# Designing a nanobody against an AraC family transcriptional regulator from Gemmiger

Target sequence: MPTSFTSARITSAVCSKKTINLSLIEYINGVRIKAAQNMIEKTNESISSVAEKTGFMTSAHFRRVFKDATGLSPQQYRQYFKRVNKPEK

Starting nanobody, numbered sequentially: QVQLQESGGGLVQAGGSLRLSCAASAANTDNFYWGWYRQAPGKERAAAAAAGPYGPGAAADSVKGRFTISRDNAKNTVYLQMNSLKPEDTAVYYCAARRWSRSSPEYWGQGTQVTVSS

Computed backbone of the complex, before any changes:
Amino acid sequence: MPTSFTSARITSAVCSKKTINLSLIEYINGVRIKAAQNMIEKTNESISSVAEKTGFMTSAHFRRVFKDATGLSPQQYRQYFKRVNKPEK
Amino acid sequence: QVQLQESGGGLVQAGGSLRLSCAASAANTDNFYWGWYRQAPGKERAAAAAAGPYGPGAAADSVKGRFTISRDNAKNTVYLQMNSLKPEDTAVYYCAARRWSRSSPEYWGQGTQVTVSS
Repeated sequence: MPTSFTSARITSAVCSKKTINLSLIEYINGVRIKAAQNMIEKTNESISSVAEKTGFMTSAHFRRVFKDATGLSPQQYRQYFKRVNKPEK
Repeated sequence: QVQLQESGGGLVQAGGSLRLSCAASAANTDNFYWGWYRQAPGKERAAAAAAGPYGPGAAADSVKGRFTISRDNAKNTVYLQMNSLKPEDTAVYYCAARRWSRSSPEYWGQGTQVTVSS
């Protein structure tokens, strides 16, 4: 039976290391996706240009990450934003 | 260790509506990627809807326009609004969640039965 002290230290260290790595990846991609959303909302930039300007290495990776994070492809997001956030008056 | 608990299932007539809820035991679900899955008798479990942390989510093509996923981070809860239900929507519905960098769910609920009578 492992002691709670020893087990907690080892488990916590391994968990923190994994959590830090996943959190950093999630944080960076979150920042990039939020920037991409803003660019799609405010400009007519091509989706490839948005991917490049927000720091993604390829458009394919960008599209996958964007859809995973938002539920919509970048083009669908642009159309969704126009439909639900139409500025009127 | 996160636990997910579904509610809101039951028996409903075709054309009717149900709203499923799924609550997480986690202190914070802001970065969760939520999913609703369903398994009809004799079929494989299939995605019905999914929502990541940064957008409105989407429903699968087979139920698009009828099912809407939404989330309430203050309550650590995800919802599935099911409208215009059909007998082929009869299935056990599962809530699931994952963190970034995984392709499949990490956490699953026990499931809730939805039965749509003709």

All structures and binding effects here are computed predictions, not measurements.

## Y to G at position 54

Is this design a predicted improvement or regression? A large regression, with no reliable pose. In the parent sequence, the best design so far, Y54 in CDR2 rests against target G30, I33, K34 and A69, while its backbone hydrogen-bonds to Q37 and A69. Glycine has no side chain, so that packing probably matters.

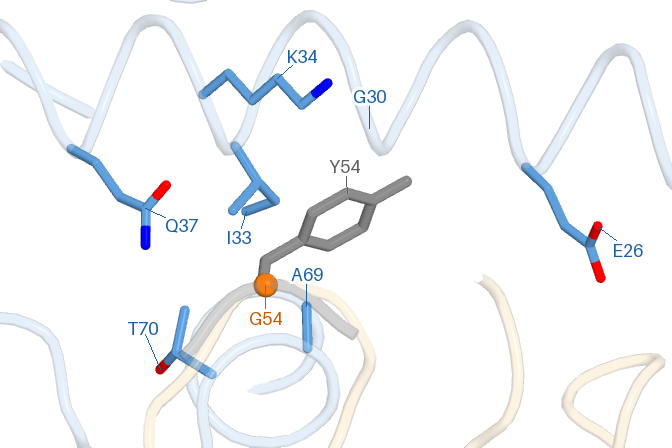
Y to G at position 54 on the parent's pose, near target I33 and A69 (old side chain gray, new orange, target blue). In every panel, a dashed line is a polar contact in that particular model; a bond that most other predictions lack is treated as absent in the text.

## Y to D at position 54

Can this mutation be regarded as beneficial for predicted binding? No, it is highly detrimental, leaving no dependable pose. Short, charged aspartate probably suits the largely nonpolar patch around target I33 poorly.

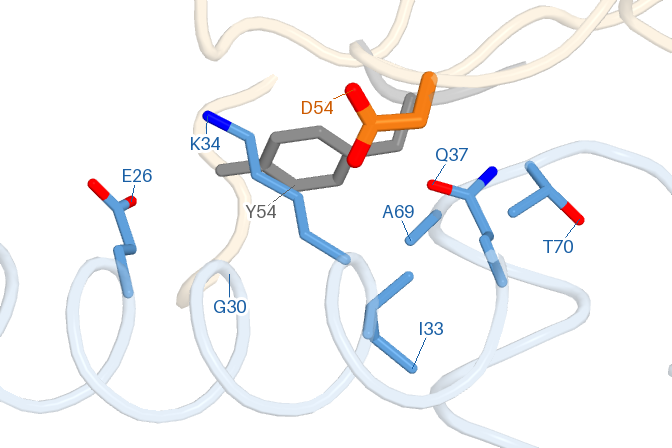
Y to D at position 54 on the parent's pose, near target I33 and K34.

## Y to N at position 54

Would predicted binding be unaffected? No, it drops sharply, and placement is uncertain. Asparagine is neutral, so avoiding charge is not enough: the site seems to need a larger nonpolar surface.

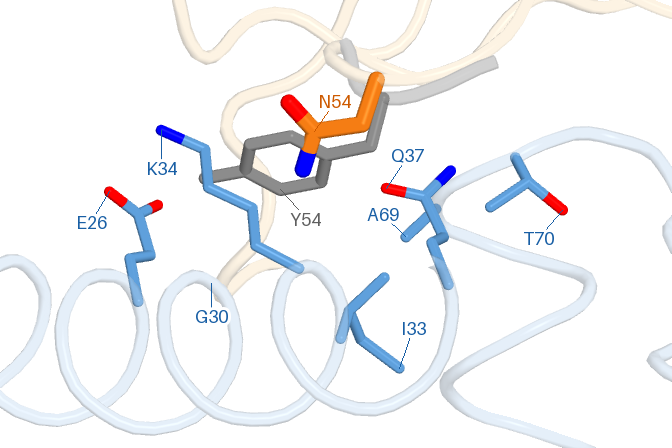
Y to N at position 54 on the parent's pose, near target I33 and Q37.

## G to I at position 52

How does this design compare with the parent sequence in predicted affinity? It falls far short, without a credible pose. The nanobody's G52 only grazes target D68 and A69. Isoleucine branches right beside the backbone and may crowd CDR2.

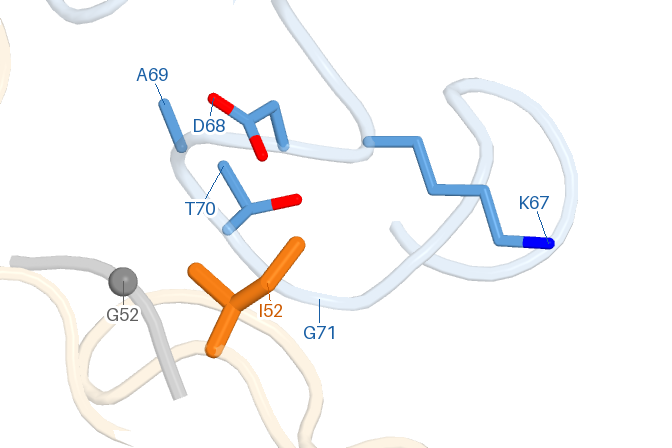
G to I at position 52 on the parent's pose, near target D68 and A69.

## G to Y at position 52

Is predicted binding preserved, improved or reduced? Improved, and this becomes the parent sequence. Where glycine hardly reached the target, tyrosine lies against A69, T70 and G71, plausibly because a flat ring suits these small residues.

The pose also shifts. In CDR3, R99 gains packing and S101 a hydrogen bond with target E26, and W100 reaches target A69. The nanobody loses Y33's packing and R98's salt bridge with target D68, along with G57's backbone bond to target T70.

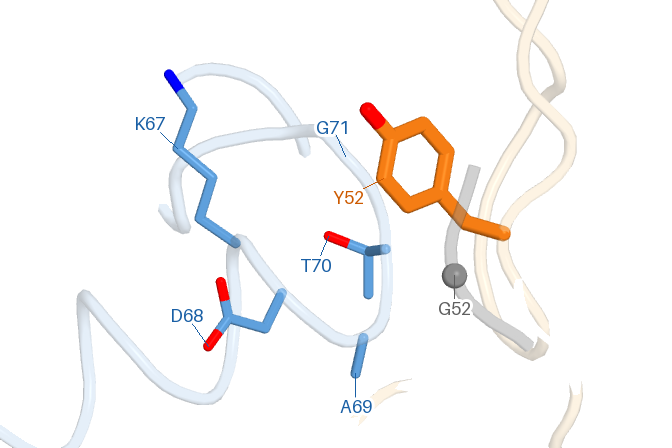
G to Y at position 52, near target A69, T70 and G71.

## Y to E at position 52

Is glutamate a predicted step forward or back? A long step back, with no trustworthy pose. It replaces the ring covering target A69 to G71 with a negative charge, which nearby target D68 may repel.

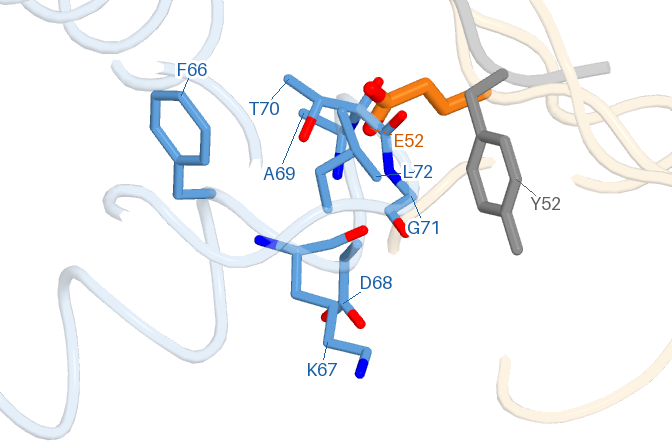
Y to E at position 52 on the parent's pose, near target D68 to G71.

## Y to Q at position 54

Is glutamine expected to help binding? No, it does considerable harm, and the pose is unresolved. Although longer than asparagine, it ends in a polar amide, probably a poor substitute for the ring against target G30, K34 and A69.

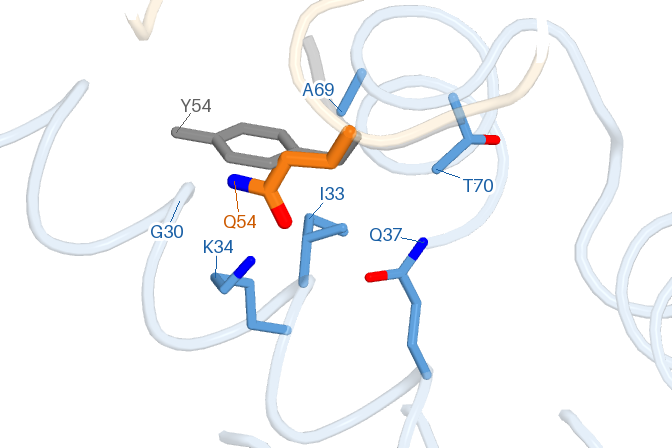
Y to Q at position 54 on the parent's pose, near target G30, K34 and A69.

## Y to T at position 52

Does this mutation leave predicted binding unchanged? No, it falls steeply, with no convincing pose. Threonine is likely too short to cover target A69 to G71, and it shares isoleucine's branching near the backbone.

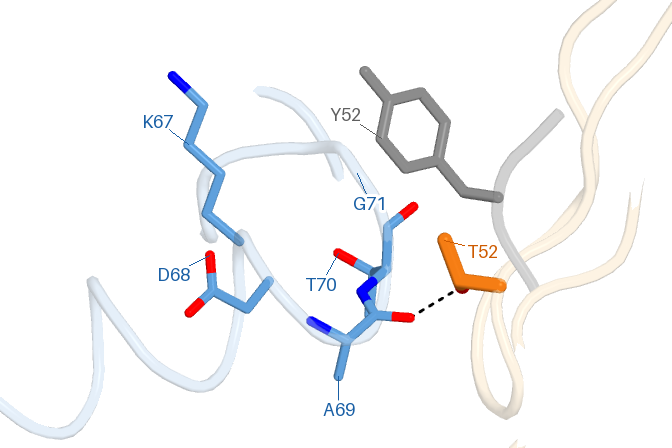
Y to T at position 52, near target A69, T70 and G71.

## Y to M at position 54

How does methionine compare in predicted affinity? It outperforms tyrosine, and this design becomes the parent sequence. It keeps the packing with target G30, K34 and A69 and both backbone hydrogen bonds, and adds I33, which tyrosine no longer reached after the pose shifted. A long, flexible, nonpolar chain appears to fit well.

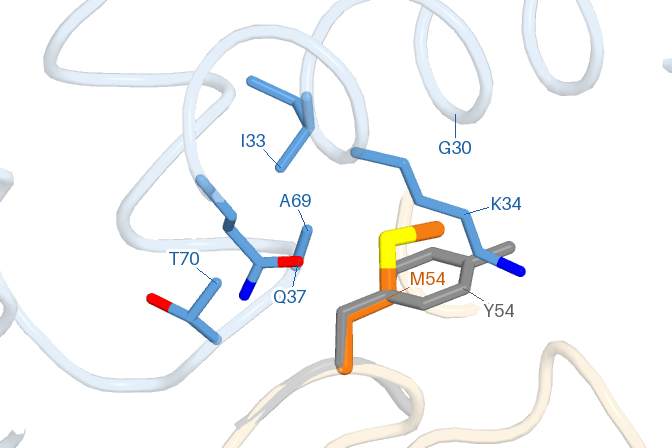
Y to M at position 54, near target G30, I33, K34 and A69.

## Y to R at position 33

Does predicted binding hold, rise or fall? It rises, so R33 joins Y52 and M54 in the parent sequence. Neither tyrosine nor arginine at this CDR1 position touches the target consistently, so the contacts do not explain the gain.

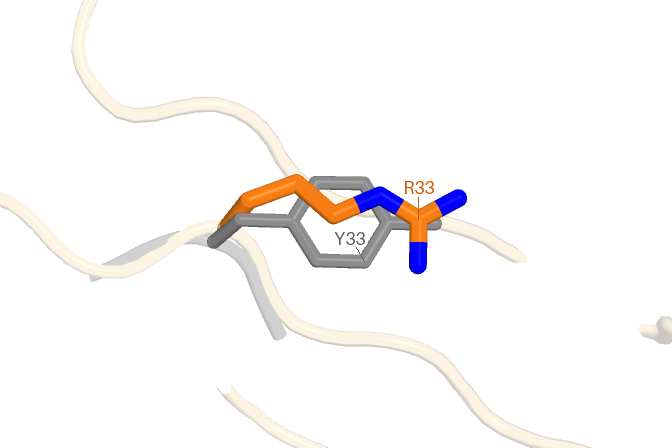
Y to R at position 33, with no target residue close enough to draw.

## M to Y at position 54

Is restoring tyrosine a predicted improvement or regression? Neither; it performs on par, and M54 stays. Tyrosine touches target K34 where methionine now touches I33, and both backbone bonds persist. At target E26, the nanobody trades R99's salt bridge for a backbone hydrogen bond from S101. With R33 present, either large, mostly nonpolar residue seems to serve.

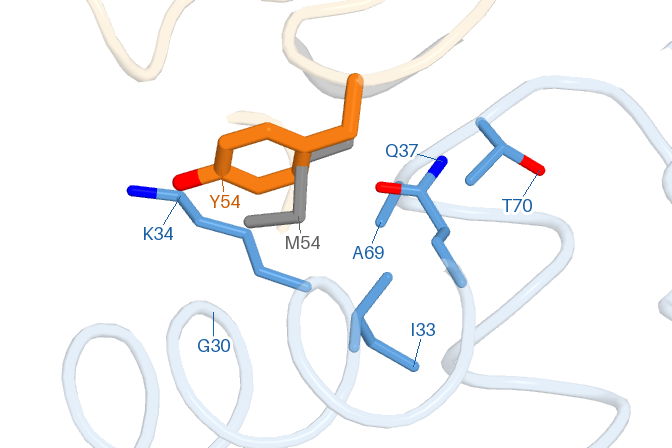
M to Y at position 54, near target I33 and K34.

## S to I at position 101

Does this mutation benefit predicted binding? No, it is essentially inconsequential and is not kept. Serine in CDR3 only brushes target E26, whereas isoleucine packs against I25 and E26. Extra contact here apparently adds little.

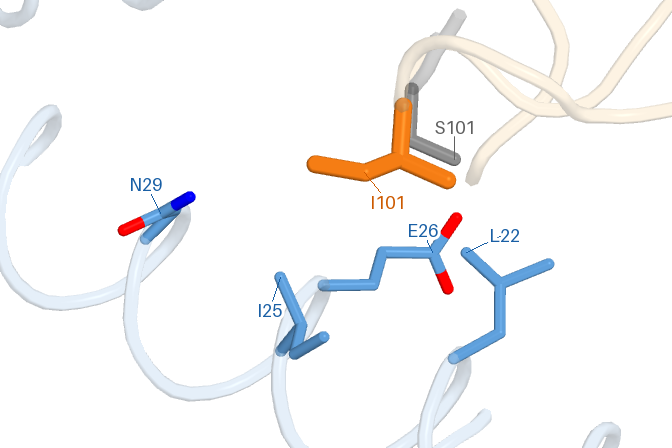
S to I at position 101, near target I25 and E26.

## W to F at position 100

Is it true that predicted binding would be unaffected? No, it drops greatly. Tryptophan spans target E26, N29, V65, D68 and A69. Phenylalanine gains G30 but loses E26 and V65, and the nanobody's N31 loses its hydrogen bond to target E26. A single ring seems too small to bridge this site.

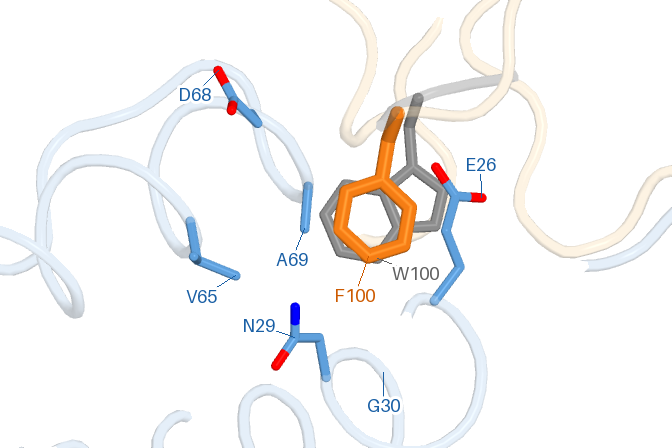
W to F at position 100, near target E26, N29 and V65.

## P to Y at position 56

Where does this design stand against the parent sequence in predicted affinity? Far below, with no secure pose. The nanobody's P56 nestles against target L72 and Y80. Tyrosine may be too bulky there, or CDR2 may need proline's rigidity.

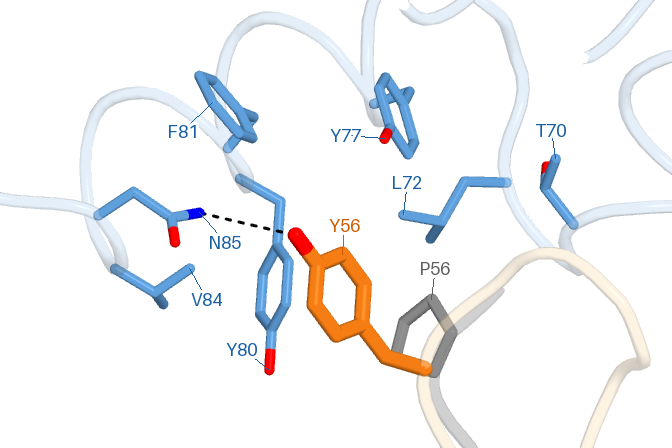
P to Y at position 56, near target L72 and Y80.

## Y to G at position 52

Is predicted binding preserved, improved or reduced by restoring glycine? Reduced. Firm packing on target A69 to G71 gives way to glancing contact. The nanobody gains R33 packing and an R98 salt bridge with target D68, plus G57's backbone bond to target T70, but these apparently cannot replace the ring.

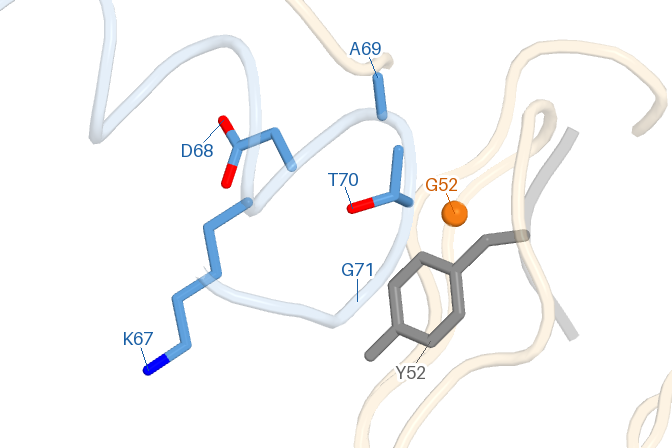
Y to G at position 52, near target D68 to G71.

## P to A at position 53

Does alanine advance or set back predicted binding? It is a major setback. Proline presses against target A69, which alanine scarcely reaches, and the nanobody's R99 loses its salt bridge to target E26. Proline may both supply contact and hold CDR2 in shape.

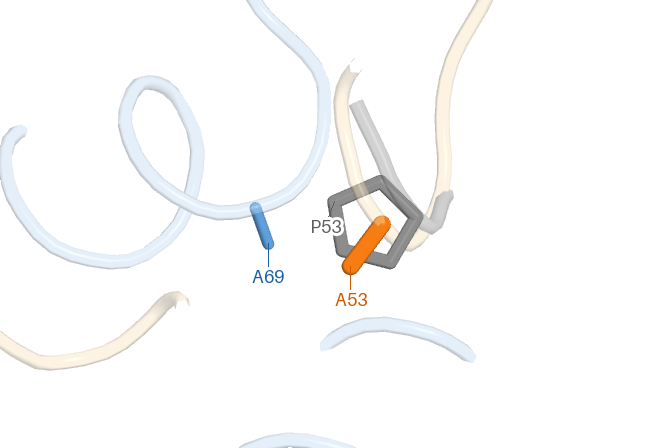
P to A at position 53, beside target A69.

## M to N at position 54

Is asparagine predicted to be beneficial in this parent sequence? No, it is strongly detrimental. It keeps both backbone bonds, adds a hydrogen bond to target Q37 and packs against A69 and T70, but gives up G30 and I33. Elsewhere, nanobody R33 and R102 form salt bridges with target D68 and E26, respectively, while N31 loses its bond to E26. The new polar contacts do not seem to compensate for the lost packing.

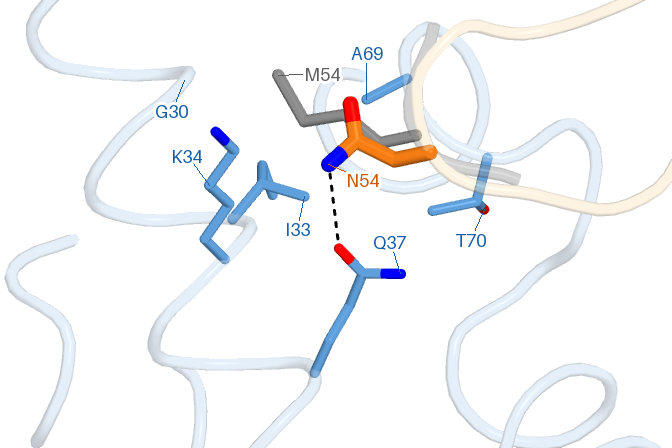
M to N at position 54, near target G30, I33 and Q37.

## P to Y at position 53

Would this mutation leave predicted binding intact? No, it declines. Tyrosine forms a backbone hydrogen bond with target A69 in place of proline's packing. The nanobody's M54 trades packing on target A69 for Q37, and N31 loses its bond to target E26. As with alanine, removing proline may unsettle the loop.

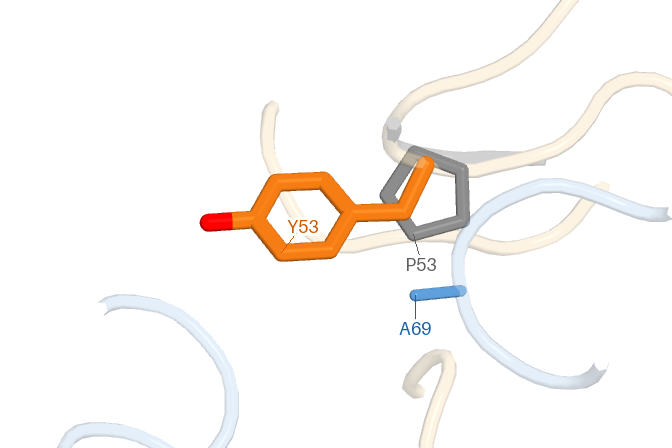
P to Y at position 53, beside target A69.

## W to H at position 100

How does histidine measure up in predicted affinity? It falls far short, with no reliable pose. Smaller and more polar than tryptophan, it probably cannot stretch from target E26 to V65 and A69.

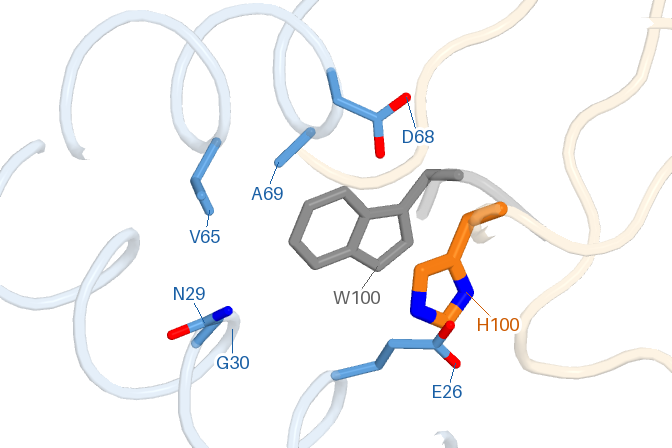
W to H at position 100 on the parent's pose, near target E26, V65 and A69.

## What this target wants from a binder

The best design carries G to Y at position 52, Y to M at position 54 and Y to R at position 33. Its interface is confidently modelled, and its predicted binding far exceeds that of the starting nanobody.

Final sequence: QVQLQESGGGLVQAGGSLRLSCAASAANTDNFRWGWYRQAPGKERAAAAAAYPMGPGAAADSVKGRFTISRDNAKNTVYLQMNSLKPEDTAVYYCAARRWSRSSPEYWGQGTQVTVSS

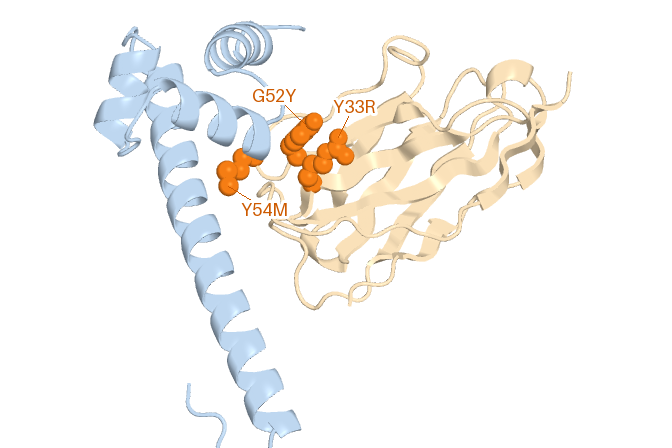
The final complex, with the target pale blue, the nanobody pale orange and mutated side chains as orange spheres.

The predictions favor shape-matched packing by CDR2 and W100, centered on target A69. Position 52 does best with tyrosine over target A69 to G71. Position 54 needs a large, mostly nonpolar side chain, methionine or tyrosine, against the target helix bearing G30, I33 and K34, with backbone bonds to target Q37 and A69. Prolines suit position 53, against target A69, and position 56, against target L72 and Y80. Position 100 wants tryptophan's broad double ring.

Nanobody N31 and R99 supply a hydrogen bond and a salt bridge to target E26, though neither is mutated to test its role. Arginine is favored over tyrosine at position 33 for reasons that remain unclear, and position 101 accepts serine or isoleucine.

The predictions argue against glycine, aspartate or amide side chains at 54, glutamate or branching beside the backbone at 52, smaller rings at 100, and replacing either proline. They also caution against trading away this packing for extra hydrogen bonds or salt bridges.